The target is a bacterial VOC domain-containing protein.

Target sequence: MNGETNPVVHFEIIGADAPALREFYGALFGWRFDTASPVAPEISDAGQYGFIDPPTAPVASSDDDGGEAGDDTDTPRPTGIPGGVGGGPGRAPHALFYVGVPDVEAALREAERLGGTRVLGPAANPNGMLVVGQFTDPEGTLVGVAGPA

Starting binder sequence: GKLTAEVEALGTREDGDEVTYILQVDFYRGNRWLKDIYVVAEPKLDENGEIEIEQKIMVSGNKFTEEMAELMLKEVEKVARKAYEEHLERLKQ

Co-folded model of the target and the binder:
Amino acid sequence: MNGETNPVVHFEIIGADAPALREFYGALFGWRFDTASPVAPEISDAGQYGFIDPPTAPVASSDDDGGEAGDDTDTPRPTGIPGGVGGGPGRAPHALFYVGVPDVEAALREAERLGGTRVLGPAANPNGMLVVGQFTDPEGTLVGVAGPA
Amino acid sequence: GKLTAEVEALGTREDGDEVTYILQVDFYRGNRWLKDIYVVAEPKLDENGEIEIEQKIMVSGNKFTEEMAELMLKEVEKVARKAYEEHLERLKQ
């Protein structure tokens, strides 16, 4: 089993003109975005947050017998850390990562005890199965935590 | 295709016999990756000394089905139980 660490589970880029940012990173890194999946409104305006889609499998000949579209098509597990690009008017540009924790409220309290400052949350996303929080560390760096509801 | 799940431990917090596992669950249909979720698994010994594992899920977006939930419970249970049994054995040494 892994050692005594909490993993980074997501990264996030926020700015005022989220469509332009998504276009920029799409052109630069080939990222494609799903803007239909909502996030907590404290994180991004509705409709402005794009989750980075996994890469599409290459177009190539396959030995499958032409069954249902999408079924049995090889789509590999994405590598790296999942992320998103969002925001909305009036939101200051920034980027951060989220660390997975079993209890976001407890993590935020512990961050405060250790000399950090709570900035946001716990904030539930609309599906009710994800809670996020944000804090600044003692140097003022913004860091996120994510966990179950 | 058949729905399957693969579970990987991403992180562990241990404090004596208290352990929390942070696990990634990847769902596939055939060779097609569908999505991942994260699960917090918290094993405990009940009053009879038997292992009980609480699971809390972290899912963003949609497309988390009842079939996925049932498979998750089964596969996470196996991984977390094995890990916890090894943890308890280490404590005896």

All structures and binding outcomes here are predictions, with no experimental measurements behind them.

## Design 1

Q: The starting binder is the first incumbent, the best design so far. What do D26Y in its second strand and M58V in its fourth do?

A: They are predicted to diminish binding greatly. In the incumbent, D26 forms a salt bridge with target R77, and M58 rests against target L130, A146, G147 and P148. Tyrosine removes the charge and valine has less reach than methionine, so either could be responsible. The variant has no reliable modelled placement to inspect.

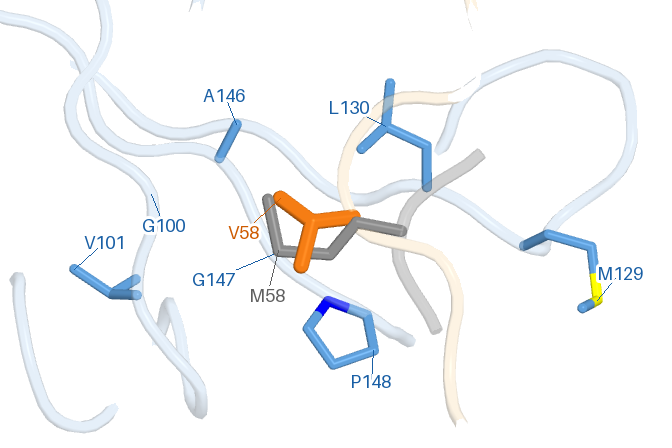
Binder mutation M58V near target L130, A146, G147 and P148, with the old side chain gray, the new one orange and target residues blue. Here and below, any dashes link polar atoms that lie close in one sampled model; the text counts only contacts that most of the models share.

## Design 2

Q: How does the binder fare with I22Q in strand 2, W33T in strand 3 and the loop mutation V59F?

A: It is a far poorer predicted binder, with no dependable bound arrangement. Originally, I22 meets target N6 and P7, W33 lies against target P54, P76, R77 and P78, and V59 touches target M129. Polar replacements at 22 and 33 plausibly give up nonpolar packing against prolines, although the three effects cannot be separated.

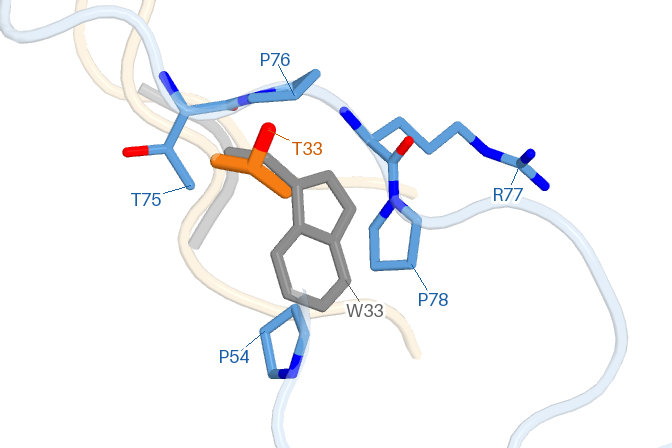
Binder mutation W33T, overlaid on the incumbent's pose, with target P54 and T75 through P78.

## Design 3

Q: What happens when strand 1 takes E8P and L10A?

A: The pair is predicted to be harmless, and the incumbent stays. The salt bridge from E8 to target R77 disappears, as does the contact of L10 with target P7. Binder D36 now pairs with that arginine and binder Y38 reaches that proline, which may compensate. Binder M58 also loses touch with target L130.

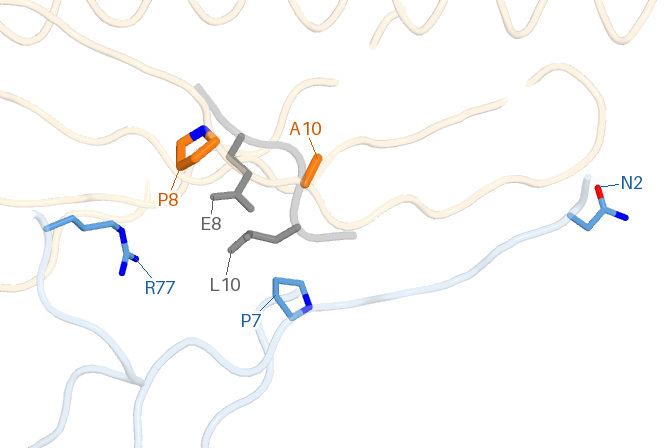
Binder mutations E8P and L10A beside target N2, P7 and R77.

## Design 4

Q: What is the effect of A9Q in strand 1, I22Y in strand 2 and G30N in a loop?

A: This set is expected to hurt badly, and the binder cannot be placed with confidence. Neither A9 nor G30 touches the target consistently, whereas I22 sits against target N6 and P7. Tyrosine may be too bulky for that spot, though the other mutations could affect the binder's fold.

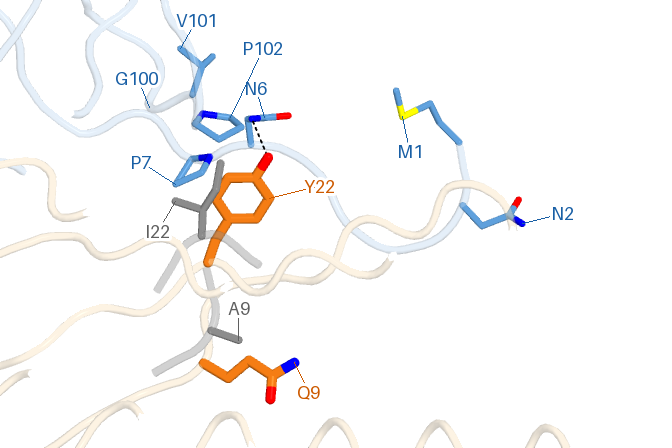
Binder mutations I22Y and A9Q with target N2, N6, P7 and G100 through P102.

## Design 5

Q: Do two tyrosines, W33Y and V59Y, change the outlook?

A: Predicted binding is about the same, so neither is kept. Y33 preserves the backbone hydrogen bond to target T75 and the packing against R77 and P78, but lets go of target P54 and P76. Y59 trades target N127 and M129 for V9, H10 and L130, hydrogen bonding to the histidine. The binder shifts, bringing M58 to target P7 and G100 while Q24 loses its hydrogen bond to target R77. Gains and losses appear to cancel.

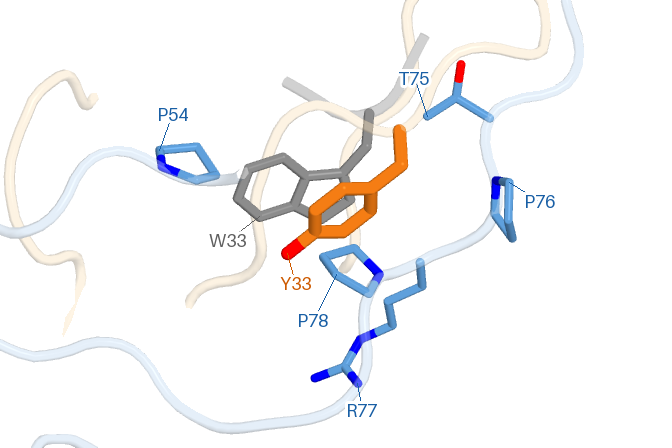
Binder mutation W33Y among target P54, T75, P76, R77 and P78.

## Design 6

Q: How do R13F in strand 1 and T20V in strand 2 compare with the incumbent?

A: They are expected to be neutral and are left behind. R13 both touches and hydrogen bonds to target N6. Phenylalanine cannot make that bond, but it keeps the contact and extends to target P102. V20, similar in shape to threonine, stays against the same proline. A positive charge at binder position 13 seems dispensable.

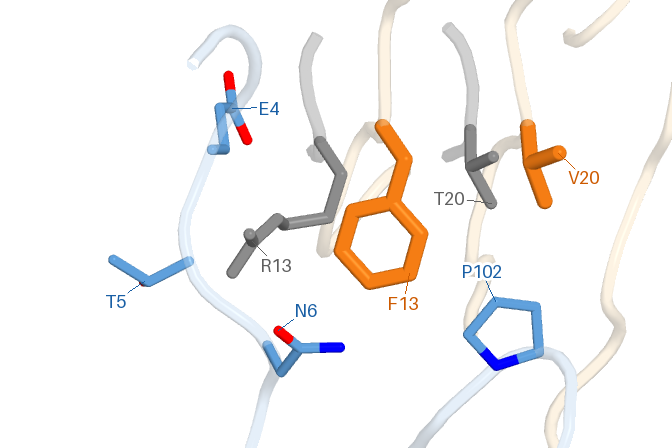
Binder mutations R13F and T20V near target N6 and P102.

## Design 7

Q: What follows from A9I and R13D, both in strand 1?

A: Predicted binding falls sharply, leaving no trustworthy model of the complex. A9 has no lasting target contact, so suspicion falls on R13D. Aspartate is short and negative, and may be unable to lie along target N6 as arginine and phenylalanine do. This pair alone cannot establish that.

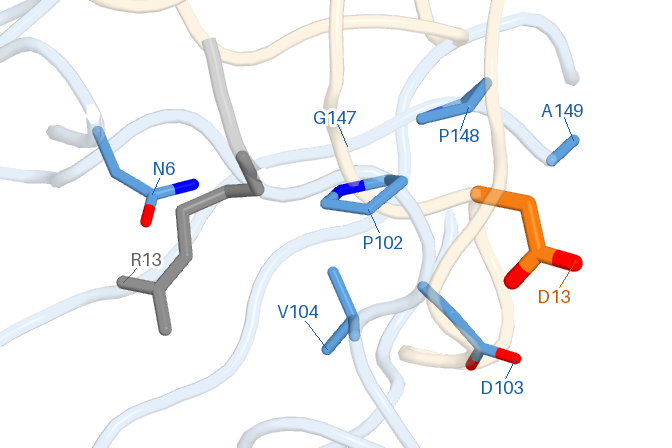
Binder mutation R13D, overlaid on the incumbent's pose, near target N6, P102 and D103.

## Design 8

Q: Suppose the binder carries W33F and the loop mutation F64I. What results?

A: The mutations are predicted to be harmless but bring no gain, so the incumbent holds. F33 retains target P54, R77 and P78 and the backbone bond to T75, giving up only P76. I64 drops phenylalanine's contact with target M129, and binder M58 leaves target L130. A smaller aromatic ring appears sufficient at 33.

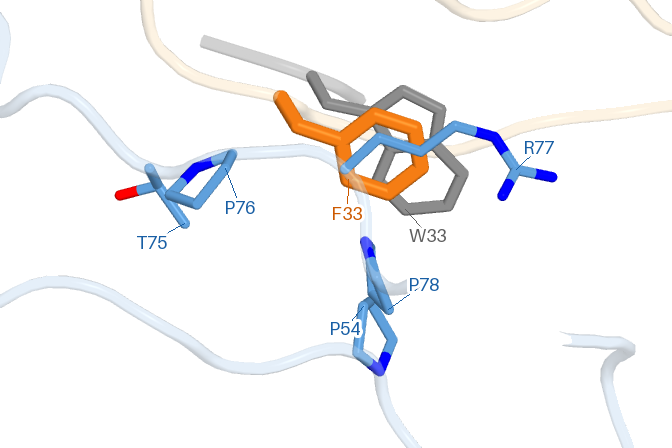
Binder mutation W33F beside target P54 and T75 through P78.

## Design 9

Q: What do the small hydroxyl side chains of R13S and I22T do?

A: They make a poorer predicted binder. S13 loses target N6 and only grazes target G3 and P102, while T22 keeps target P7 but also loses N6. Farther away, binder M58 and V59 stop packing against target L130 and M129, respectively. The smaller side chains probably cover this patch too thinly, though the share of each is unknown.

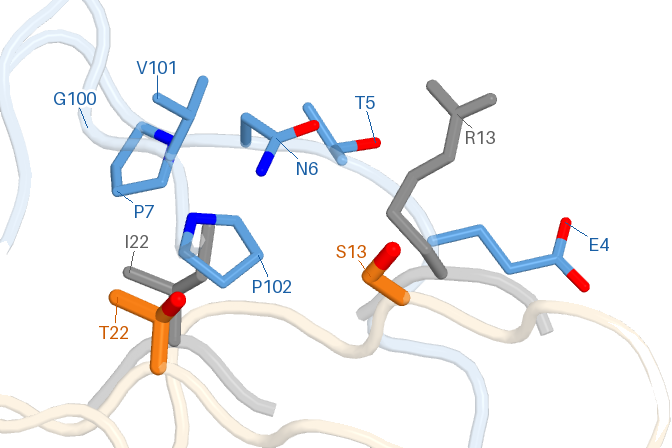
Binder mutations I22T and R13S with target N6, P7, V101 and P102.

## Design 10

Q: How does T20W in strand 2 fare alongside W33S and V40Q in strand 3?

A: The combination is predicted to be very harmful, and its position on the target is uncertain. In the incumbent, T20 and V40 both touch target P102, and V40 also meets target P148. Bulky tryptophan and polar glutamine may fit there poorly. Serine also removes the ring that every tolerated residue at binder position 33 has offered.

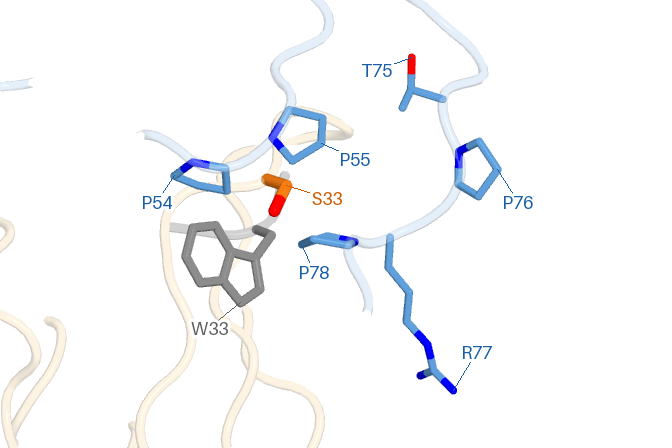
Binder mutation W33S with target P54, P55 and T75 through P78.

## Design 11

Q: What if W33F is combined with I57V in strand 4 and V59M in the following loop?

A: Predicted binding hardly moves, and the incumbent remains. F33 again holds target P54, R77 and P78. V57 and M59 both still touch target M129, and binder M58 adds target V9. Position 59 keeps its hydrogen bonds to target N127 and M129. These use its backbone, which may explain why the side-chain swap is tolerated.

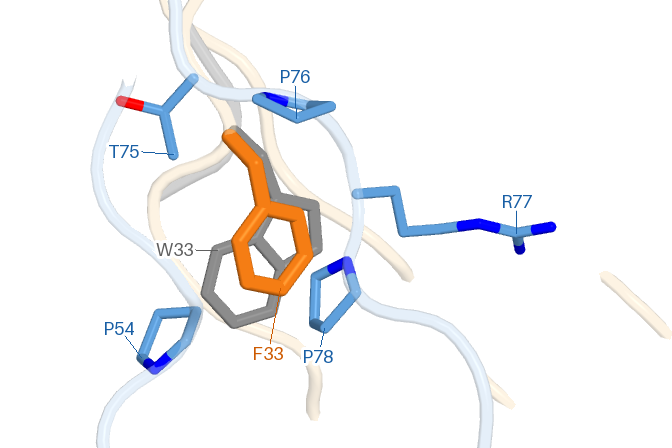
Binder mutation W33F and target residues P54, T75, P76, R77 and P78.

## Design 12

Q: Where do I22K and R29Q, both in strand 2, leave the binder?

A: They are expected to hurt severely, and no convincing bound structure emerges. R29 has no persistent target contact, but I22K puts a charge where isoleucine meets target N6 and P7. Designs with glutamine, tyrosine, threonine or lysine at 22 all fare worse. That suggests a need for compact nonpolar bulk, although each carries other mutations.

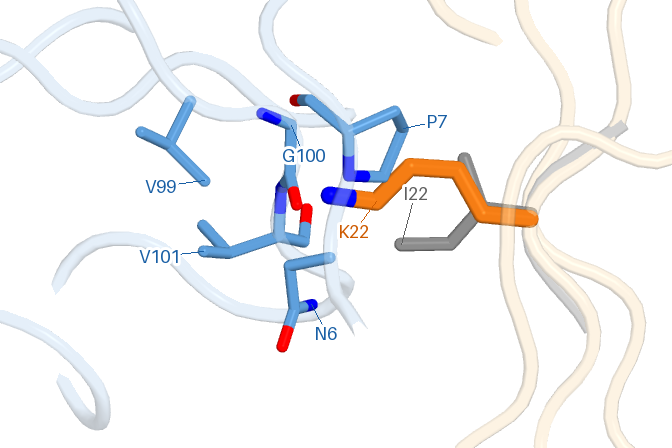
Binder mutation I22K, overlaid on the incumbent's pose, near target N6, P7 and V99 through V101.

## Design 13

Q: What comes of G11A and R13M in strand 1?

A: They are predicted to boost binding, and this design becomes the incumbent. G11 only brushes target T5 and P7, and alanine extends that light contact to G3 and N6. M13 gives up the hydrogen bond to target N6 but lies against both N6 and P102. Phenylalanine makes those same contacts in design 6 without a gain, so they are not a full explanation. Methionine may fit more comfortably, or alanine may steady the strand.

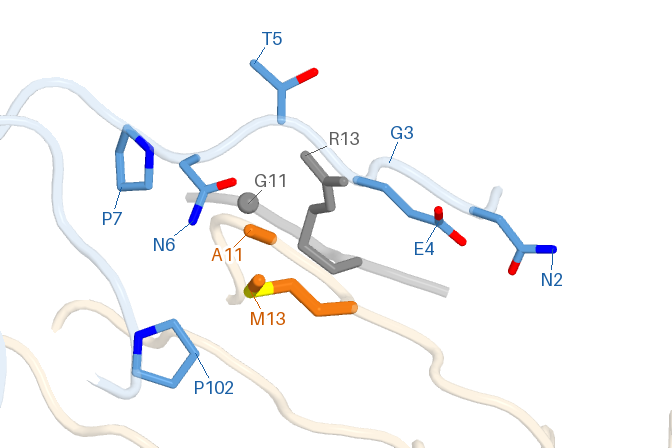
Binder mutations R13M and G11A with target N2 through P7 and P102.

## Design 14

Q: With A11 and M13 in place, what do T12S and W33F do?

A: They are predicted to make little difference and are not adopted. In the incumbent, T12 shares a backbone hydrogen bond with target G3, whereas S12 has no stable target partner, suggesting that this bond matters little. F33 once more preserves tryptophan's contacts apart from target P76.

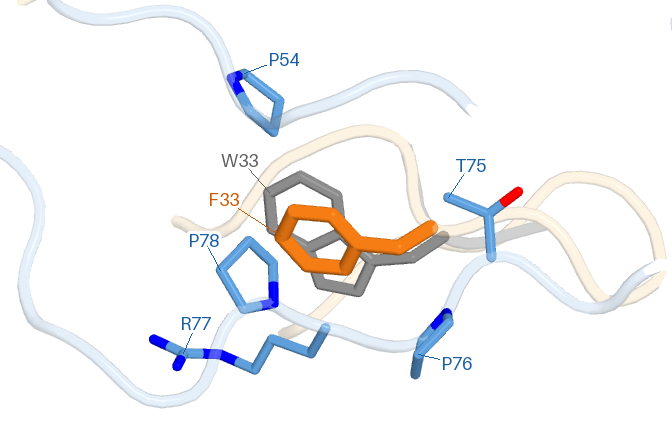
Binder mutation W33F shown with target P54 and the T75 to P78 segment.

## Design 15

Q: How does the incumbent respond to T20M, V40I and K56L, in strands 2, 3 and 4?

A: The result is a much poorer predicted binder whose placement is unresolved. Binder T20 and V40 normally meet target P102, while V40 and K56 meet target P148. All the replacements are hydrophobic, so nonpolar character alone seems insufficient beside these prolines. Larger residues at 20 and 40 may crowd them, or leucine may substitute poorly for lysine's long chain.

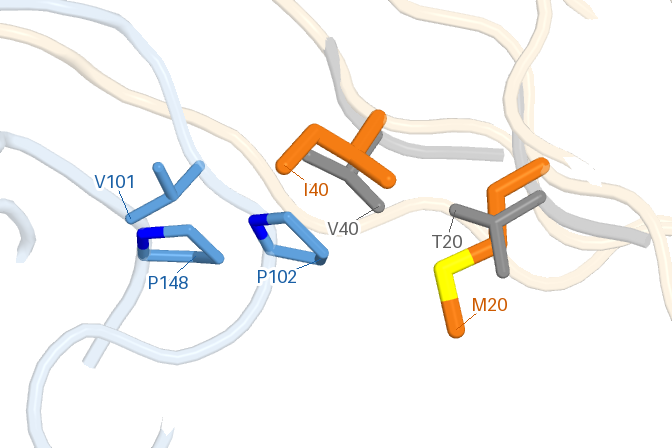
Binder mutations V40I and T20M near target V101, P102 and P148.

## Design 16

Q: What is the effect of L10G in strand 1 together with the loop mutation S60F?

A: The pair is expected to help greatly, and both mutations pass into the new incumbent. S60 touches only target F51, but F60 nestles among target V9, H10, F51, L130 and A146, a largely nonpolar group well suited to an aromatic ring. G10 loses target P7 and merely skims G3. Elsewhere, binder I22 gains target V101, Y38 gains target P7, and the V59 backbone gains a hydrogen bond to target N127. Filling the pocket at 60 is the likeliest cause, though it is not tested alone.

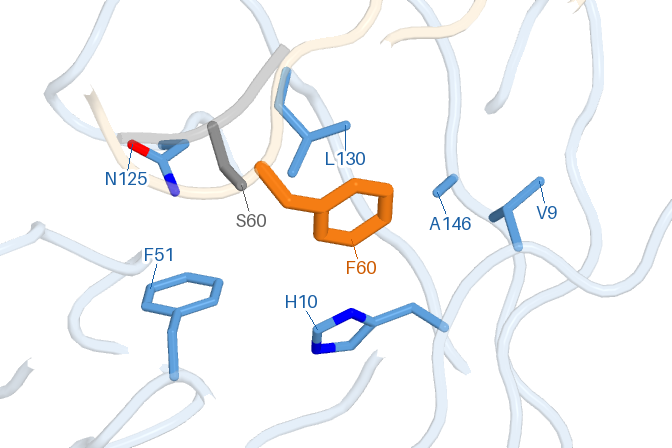
Binder mutation S60F among target V9, H10, F51, L130 and A146.

## Design 17

Q: What happens when this incumbent receives A9I, G10L and D26S?

A: The set is predicted to be helpful and is carried forward. Restored L10 meets target P7 again, as binder Y38 leaves it. S26 replaces the salt bridge to target R77 with a hydrogen bond, and binder D36 takes over the charge pairing. I9 makes no consistent target contact, though its branched side chain may favor the strand. No single mutation can be credited, but the tolerance of I9 here points further toward R13D as the problem in design 7.

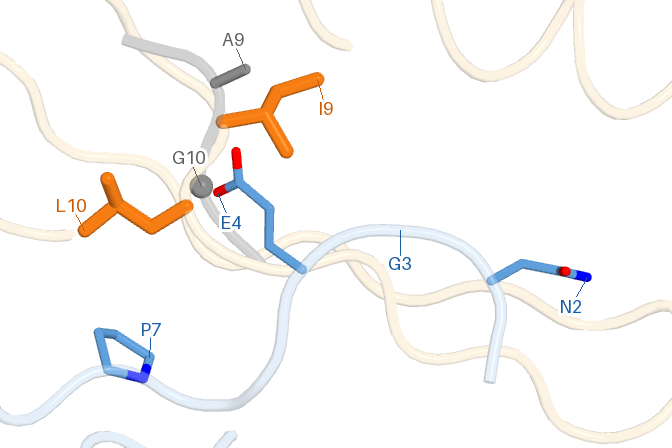
Binder mutations G10L and A9I beside target N2, G3, E4 and P7.

## What the predictions favor

Design 17 is the best overall and a far better predicted binder than the start, with a confidently modelled interface. It carries A9I, G11A, R13M, D26S and S60F.

Final binder sequence: GKLTAEVEILATMEDGDEVTYILQVSFYRGNRWLKDIYVVAEPKLDENGEIEIEQKIMVFGNKFTEEMAELMLKEVEKVARKAYEEHLERLKQ

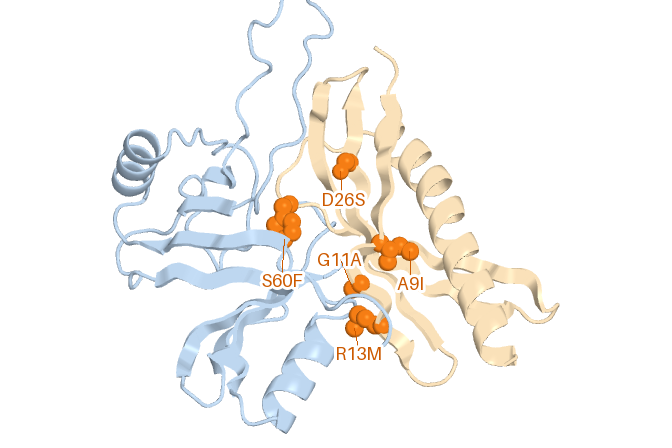
The whole final complex, with the target pale blue, the binder pale orange and side chains that differ from the start as orange spheres.

The predictions favor well-fitted nonpolar side chains across this site. Binder F60 fills the pocket around target V9, H10 and F51, while the long M58 spans target L130 and A146 through P148. Binder L10, M13 and I22 together cover target N6, P7, V101 and P102. At binder position 33, tryptophan, phenylalanine or tyrosine can supply the ring that meets target R77 and P78.

The favored polar contacts include backbone hydrogen bonds from binder position 33 to target T75, and from the tolerant position 59 to target N127 and M129. Target R77 pairs with an acidic binder residue, finally D36, supported by hydrogen bonds from binder Q24 and S26.

Because the mutations come in groups, the cautions are inferences. The predictions disfavor binders with polar, charged or bulky replacements for I22, short polar or acidic residues at 13, or no ring at 33. They also argue against pairing D26Y with a shortened residue at 58, and against enlarging 20 and 40 together beside target P102 and P148.